Substitutions in a nanobody against limonene-1,2-epoxide hydrolase

The starting design is a nanobody of 118 residues, modeled against limonene-1,2-epoxide hydrolase from Sinobacterium. All structures and effects on binding described here are computed, and none has been tested by experiment. Residues are numbered sequentially along each chain, not by an antibody numbering scheme.

Target sequence: MIDRVKAPECVENIALVKDFIAAIMRNEKAEILAFFAEQACYHNIPMEPRQGREEIWQELSIIHSLASAIDWQLHHIGSGEGGCVFTERSDRYQVRGQWVSFKVMGIFEIVDGRIMHWRDYFDLQQCMQQLS

Starting nanobody: EVQLVESGGGLVQPGGSLRLSCAASGYDFSRRAFGWYRQAPGKGREFVAAITSSGSGLYADSVKGRFTISRDNSKNTVYLQMNSLRAEDTAVYYCAAPPGSSPIIAYWGQGTQVTVSS

Backbone model:
């Protein structure tokens, strides 16, 4: 058996991230949190990182409690060195009867079949200008 | 849950100054970005300024050079210093805190009225 980084692992990690995106859209707390390592770090790059499942849920629950529907549109997905997964997405949420959409680039670092590090890159000013 | 309370609005003459405050409570204030928005009568809400958790400010073109956003993490407060005020600045001013995982939804305060009139 080869090192932890191998072609089958890259395919498995892509599938895991696709499953995670589907879980996000189902919007069930226990299902979503099961994808994370206990010590996972979630970092919206223009903001401060969140450490551990409880902090991660505190962040996610804000939008997930307000949205009546969640539709993360996955445009591109691929893997890189060490089995990390890159995504290009339009994250869409239905809030107060209207759809809002934000463009995001994300990276997921997977350890032992769970998300250990998740970073999302986006233009903060562009996003904040849409909060009207 | 983040709660935001604006204060410092009032009536001021053109060319005057006001300082708005936004007291935040709830999650870890020092790790959040905050923004100021305004809504004039009969118009939609528009972006005024934002401040990152590290203290960097972002401004709408209409206020750049006249308004300064700042934060005091020890007081869990965001400020908007408004100088060289014009009639067009008349609006209800709202403080907002975007959520961490998605920047498309914000907690909003109740607003504070700023009126620029002679």

The binder's CDR3 loop reaches in among the target's helices and strands, with Ile104 and Ile105 against a largely hydrophobic surface that includes Ile63, Leu66, Tyr93 and Phe102. In CDR1, Arg31 and Arg32 form salt bridges with the target's Glu55 and Glu59. The binder's framework and CDR2 cover the target's Leu124, Gln125, Met128 and Leu131. Each trial alters the baseline, meaning the best design so far, and is compared with it. Substitutions are always in the binder.

Trial 1. What happens with Ser53→Leu, Tyr59→His and Pro98→Tyr? Ser53 grazes the target's Met47 and Glu48, Tyr59 grazes its Gln125, and Pro98 rests against its Met47 and Met128.

Prediction: The combination is predicted to be harmless but no improvement, so the baseline stays. Leu53 makes fuller contact with the target's Met47 and Glu48, His59 remains marginal, and Tyr98 lies against the target's Met128 and Leu131. The binder's Arg31 and Arg45 each lose a hydrogen bond, so gains and losses may cancel.

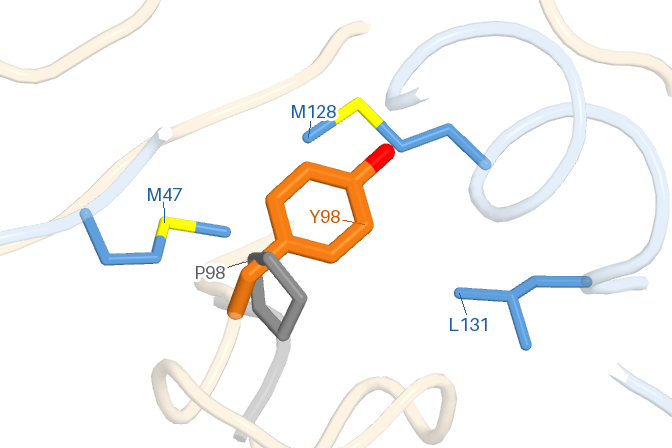
Pro98→Tyr near the target's Met47, Met128 and Leu131, with the old side chain in gray, the new one in orange and target residues in blue. Here and below, any dashes link polar atoms that lie close in one sampled model; the description keeps to bonds found in a majority of the models.

Trial 2. How do Arg31→Lys and Ala50→Val fare? Arg31 pairs with the target's Glu55, hydrogen-bonds to its Pro49 backbone and lies against its Glu48 and similarly charged Arg50. Ala50 touches the target's Met128.

Prediction: Predicted affinity decreases, and the pair is dropped. The binder has no reliable placement, so its new contacts are unknown. Lysine keeps the charge but offers fewer hydrogen-bond donors, while valine may crowd the target's Met128. Either could be responsible.

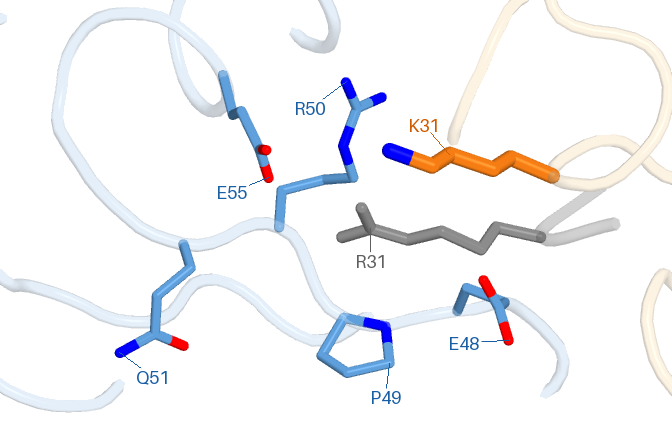
Arg31→Lys beside the target's Glu48, Pro49, Arg50 and Glu55.

Trial 3. What about Gly35→Met with Tyr59→Asn? Gly35 is just within reach of the target's Met128, and Tyr59 of its Gln125.

Prediction: Together they are predicted to be harmful and are not kept. The complex is too uncertain to read contacts from. Methionine may not fit where there was no side chain, though the loss of the aromatic ring at 59 could also matter.

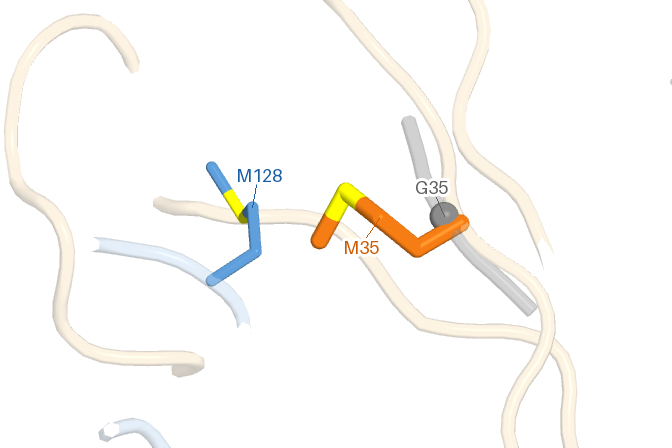
Gly35→Met near the target's Met128.

Trial 4. What follows from Pro98→Gly and Ile105→Met? Pro98 meets the target's Met47 and Met128, while Ile105 nestles against its Ile63, Leu66 and Val95.

Prediction: The baseline holds, as predicted affinity decreases and no dependable binding arrangement emerges. Both substitutions add flexibility, glycine in the backbone and methionine in the side chain, which might loosen CDR3. Their effects cannot be separated.

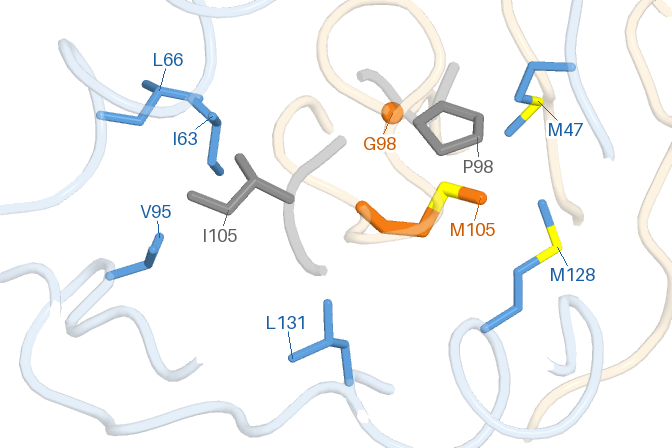
Pro98→Gly and Ile105→Met with the target's Met47, Ile63, Leu66, Val95 and Met128.

Trial 5. What does Leu58→Ile do alone? Leu58, in CDR2, sits against the target's Leu124 and Gln125.

Prediction: This substitution is predicted to be helpful, and Ile58 enters the baseline. It touches the same two residues, while the binder's Arg31 loses its hydrogen bond to the target's Pro49. The contacts do not explain the gain, although a side chain branched nearer the backbone may suit the CDR2 strand.

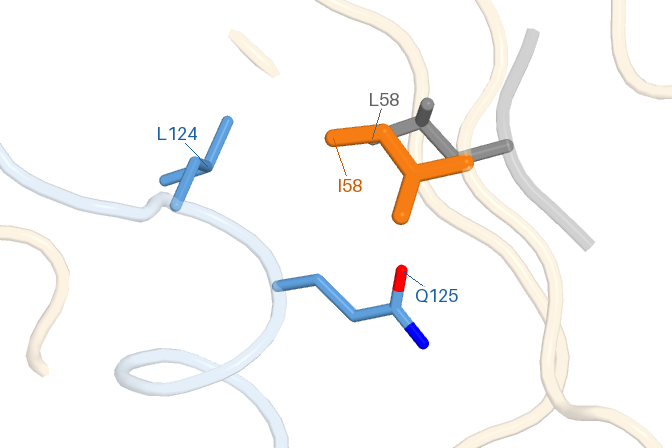
Leu58→Ile beside the target's Leu124 and Gln125.

Trial 6. How does Gly35→Val fare by itself? The glycine has only glancing contact with the target's Met128.

Prediction: Valine is predicted to be harmful and is set aside, with the binder's position left uncertain. As methionine here also accompanied a loss, this site probably has little room, either within the nanobody or against the target.

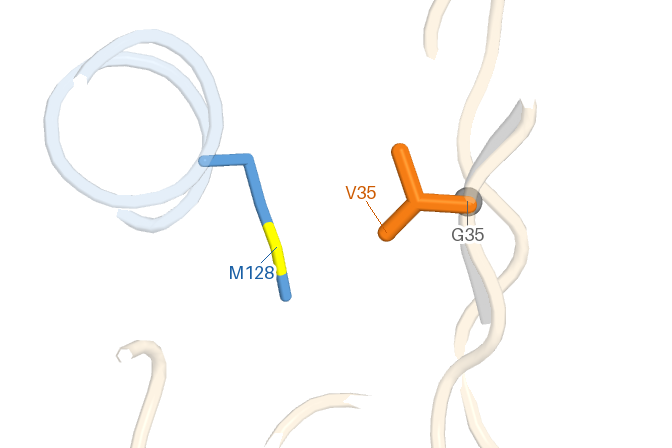
Gly35→Val near the target's Met128.

Trial 7. What is the effect of Ser53→His? In this baseline, Ser53 brushes the target's Pro46, Met47 and Glu48.

Prediction: Predicted affinity decreases sharply, and serine stays. No trustworthy complex is available to show why. Size alone is an unlikely cause, since leucine was tolerated here in trial 1, albeit alongside other substitutions. The rigid, polar ring may fit this target loop poorly.

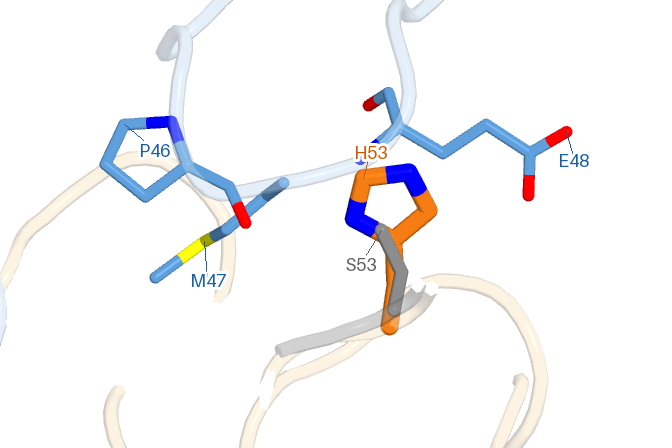
Ser53→His beside the target's Pro46, Met47 and Glu48.

Trial 8. What comes of Ala33→Leu and Ser101→Asn? Ala33 scarcely reaches the target's Leu124. Ser101 lies against the target's Tyr42, Glu59 and Leu60, with backbone hydrogen bonds to the first two.

Prediction: Predicted affinity increases, and both substitutions join the baseline. Leu33 spans the target's Met47, Leu124 and Met128, plausibly filling a hydrophobic gap. Asn101 keeps the backbone bond to the target's Glu59, contacts its Met47 and hydrogen-bonds to its Glu48 backbone. The gain comes despite the binder's Arg31 losing its salt bridge, and cannot be assigned to either substitution alone.

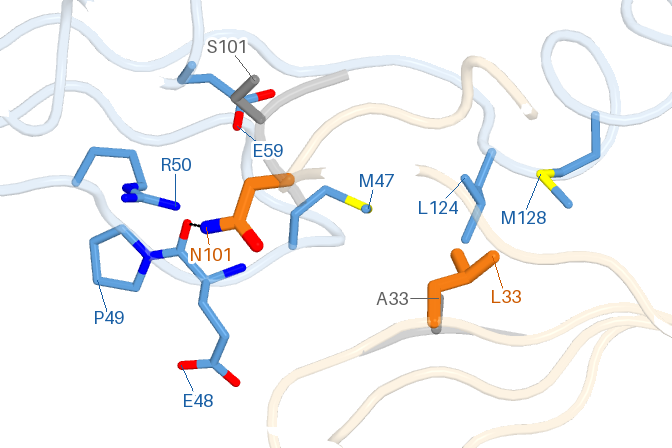
Ala33→Leu and Ser101→Asn with the target's Met47, Glu48, Glu59, Leu124 and Met128, the old binder overlaid on the new pose.

Trial 9. What happens when CDR3 takes Gly100→Ser, Asn101→Asp and Ser102→Glu? Gly100 skims the target's Glu59 and Ile62. Asn101 contacts the target's Met47, Glu48 and Glu59, and the backbone of Ser102 hydrogen-bonds to that same Glu59.

Prediction: The trio is predicted to be very helpful and becomes part of the baseline. Ser100 meets the target's Ile62 and Ile63, Asp101 forms a salt bridge with its Arg50, and Glu102 hydrogen-bonds to its Tyr93 and lies against its Phe102. The binder's Arg31 also regains its salt bridge. These contacts apparently outweigh the cost of placing Asp101 near the target's Glu59, and Glu102 near its Asp91 and Asp120.

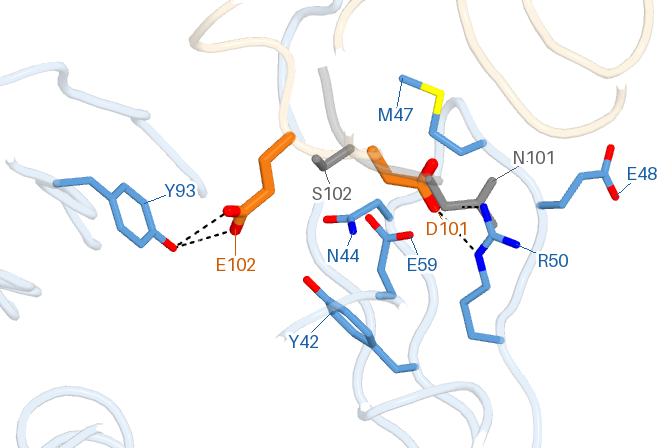
Asn101→Asp and Ser102→Glu among the target's Asn44, Met47, Arg50, Glu59 and Tyr93.

Trial 10. How do Ser54→Gly, Pro99→Ala and Glu102→Ser fare? Ser54 lightly touches the target's Glu48, Pro99 rests on its Ile62, and Glu102 reaches its Tyr93 and Phe102.

Prediction: A large decrease in predicted affinity leaves the baseline unchanged. Gly54 remains peripheral, and Ala99 touches the target's Ile62 and Ile63. Ser102 contacts the target's Ile63 instead of its Tyr93 and Phe102, and the binder's Arg32 loses its salt bridge. Shortening residue 102 is a plausible cause, but so is losing the proline's rigidity.

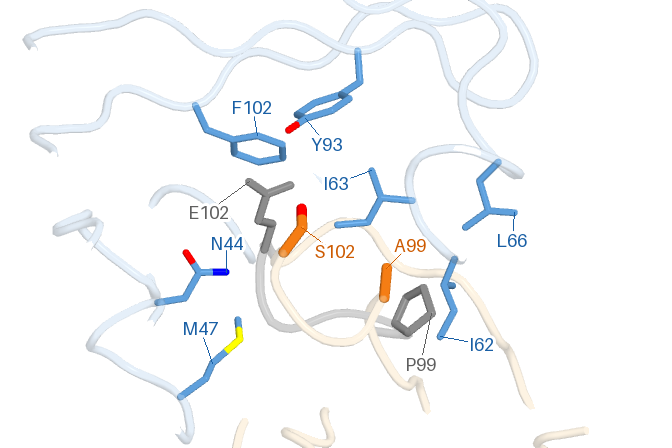
Pro99→Ala and Glu102→Ser with the target's Ile62, Ile63, Tyr93 and Phe102.

Trial 11. What about Leu33→Phe, Ser54→Arg and Ser100→Gly? Leu33 sits among the target's Met47, Leu124 and Met128, Ser54 grazes its Glu48, and Ser100 meets its Ile62 and Ile63.

Prediction: The set is predicted to be harmful and is discarded. Phe33 keeps the same partners and Arg54 adds a salt bridge to the target's Glu48, but Gly100 largely loses touch with the two isoleucines. That loss, or the bulk of phenylalanine, may outweigh a charge pair at the interface's edge.

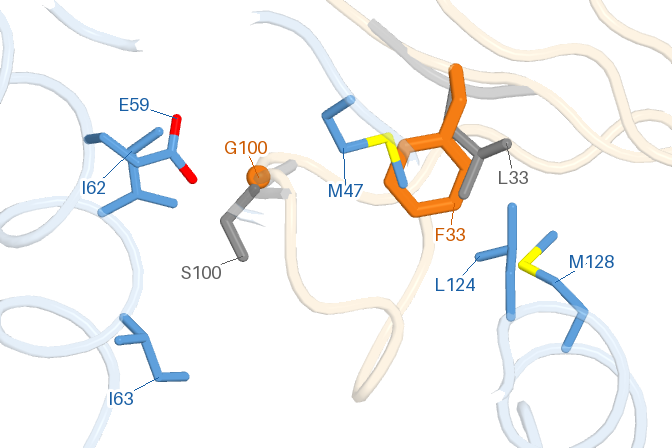
Leu33→Phe and Ser100→Gly with the target's Met47, Ile62, Ile63, Leu124 and Met128.

Trial 12. What follows from Asp28→Gly, Ser100→Gly and Glu102→Thr? Asp28 has no lasting contact with the target. Ser100 touches the target's Ile62 and Ile63, and Glu102 its Tyr93 and Phe102.

Prediction: Predicted affinity decreases greatly, so none is kept. Gly28 stays clear of the target, and Gly100 makes little contact. Thr102 still touches the target's Phe102 and gains a backbone bond to its Glu59, but lacks the bond to Tyr93. The binder's Arg31 loses its salt bridge and hydrogen bond. Any of the three substitutions could contribute.

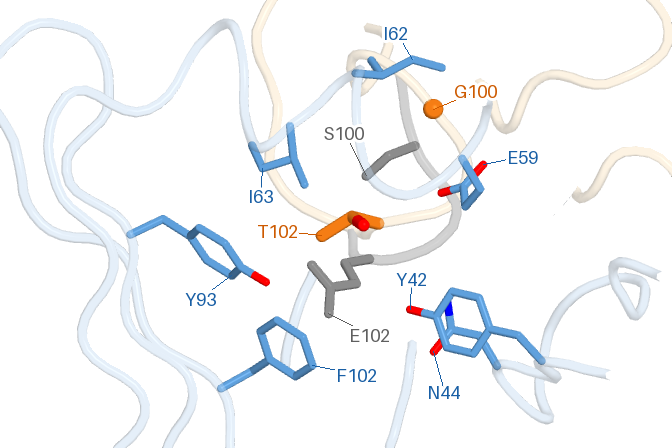
Ser100→Gly and Glu102→Thr with the target's Glu59, Ile62, Ile63, Tyr93 and Phe102.

Trial 13. What does Asp101→Asn do alone? Asp101 pairs with the target's Arg50 and lies against its Asn44, Met47 and Glu59.

Prediction: The substitution is predicted to be very harmful, and aspartate stays. Asn101 hydrogen-bonds to the target's Asn44, Glu48, Arg50 and Glu59, but cannot form a salt bridge. The binder's Arg32 also loses its pairing with the target's Glu59. Because the two side chains are so alike in shape, the negative charge is probably what matters.

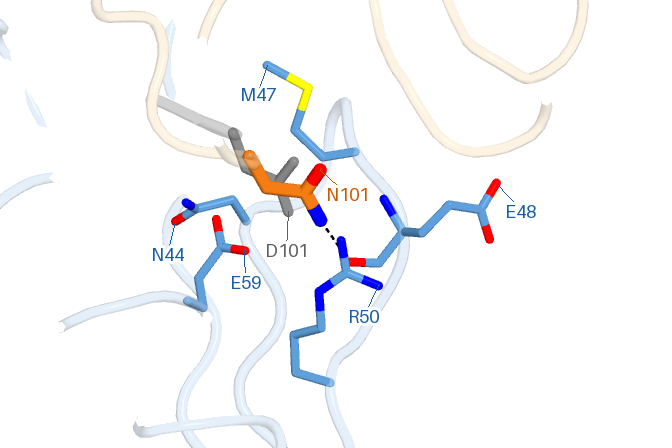
Asp101→Asn among the target's Asn44, Met47, Glu48, Arg50 and Glu59.

Trial 14. How does Ser100→Gly fare together with Asp101→Asn? Ser100 rests against the target's Ile62 and Ile63, and Asp101 bridges to its Arg50.

Prediction: Predicted affinity again decreases steeply, and the baseline stands. Gly100 only skims the target's helix, and Asn101 makes no bond to its Arg50. Asparagine alone already brings a large loss, so the glycine's share is unclear.

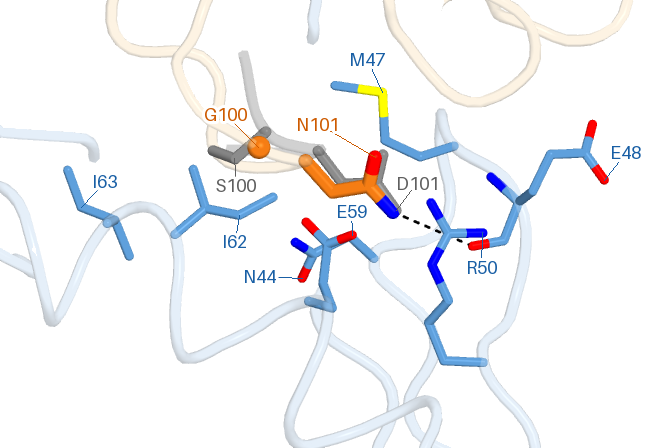
Ser100→Gly and Asp101→Asn with the target's Arg50, Glu59, Ile62 and Ile63.

Trial 15. What is the effect of Asp28→Gly by itself? This CDR1 aspartate makes no consistent contact with the target.

Prediction: The substitution is predicted to be strongly harmful and is not adopted. Gly28 also stays away from the target, but the binder's Arg31 loses its bond to the target's Pro49, and Arg32 its salt bridge with Glu59. Asp28 may help hold CDR1 in shape. Its removal could also account for much of the loss in trial 12.

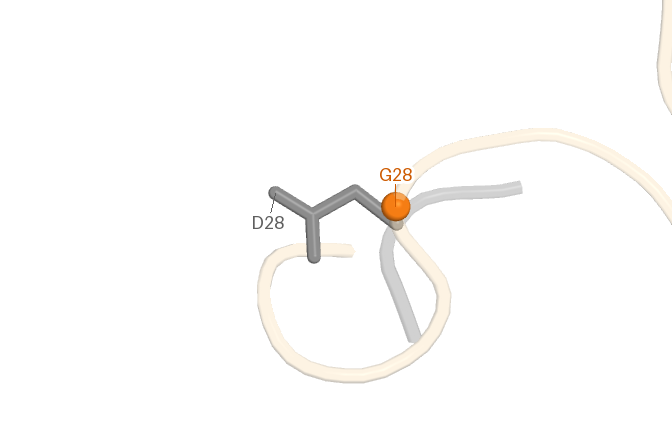
Asp28→Gly, with no target residue close enough to be drawn.

The best design overall comes from trial 9. It differs from the start by Ala33→Leu, Leu58→Ile, Gly100→Ser, Ser101→Asp and Ser102→Glu. Its interface is modeled with confidence, and its predicted affinity is far above that of the starting design.

Final nanobody: EVQLVESGGGLVQPGGSLRLSCAASGYDFSRRLFGWYRQAPGKGREFVAAITSSGSGIYADSVKGRFTISRDNSKNTVYLQMNSLRAEDTAVYYCAAPPSDEPIIAYWGQGTQVTVSS

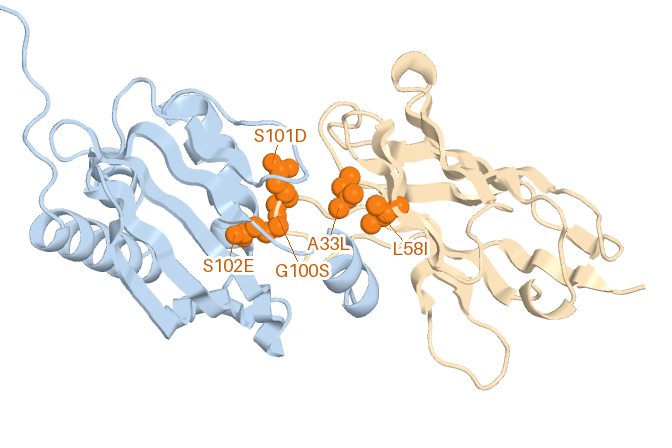
The whole final complex, with the target in pale blue, the binder in pale orange and the side chains that differ from the start as orange spheres.

For this target, the predictions favor a CDR3 with a polar stretch followed by a hydrophobic one. The clearest preference is for aspartate at binder position 101, opposite the target's Arg50. Ser100 against the target's Ile62 and Ile63, and the long Glu102 reaching its Tyr93, also look favorable, though neither is tested alone. The binder's Pro103, Ile104 and Ile105 supply nonpolar contact with the target's Ile63, Leu66, Val95, Phe102 and Phe122.

Around the target's Leu124 and Met128, the predictions favor isoleucine at binder position 58 and, less certainly, leucine at 33, alongside the aromatic framework residues Tyr37 and Phe47. In CDR1 they favor keeping Arg31 and Arg32 opposite the target's Glu55 and Glu59, with Asp28 as their likely support. They argue against a bulky side chain at binder position 35, histidine at 53, neutral asparagine in place of Asp101, and glycine at 28, even though that position lies outside the interface.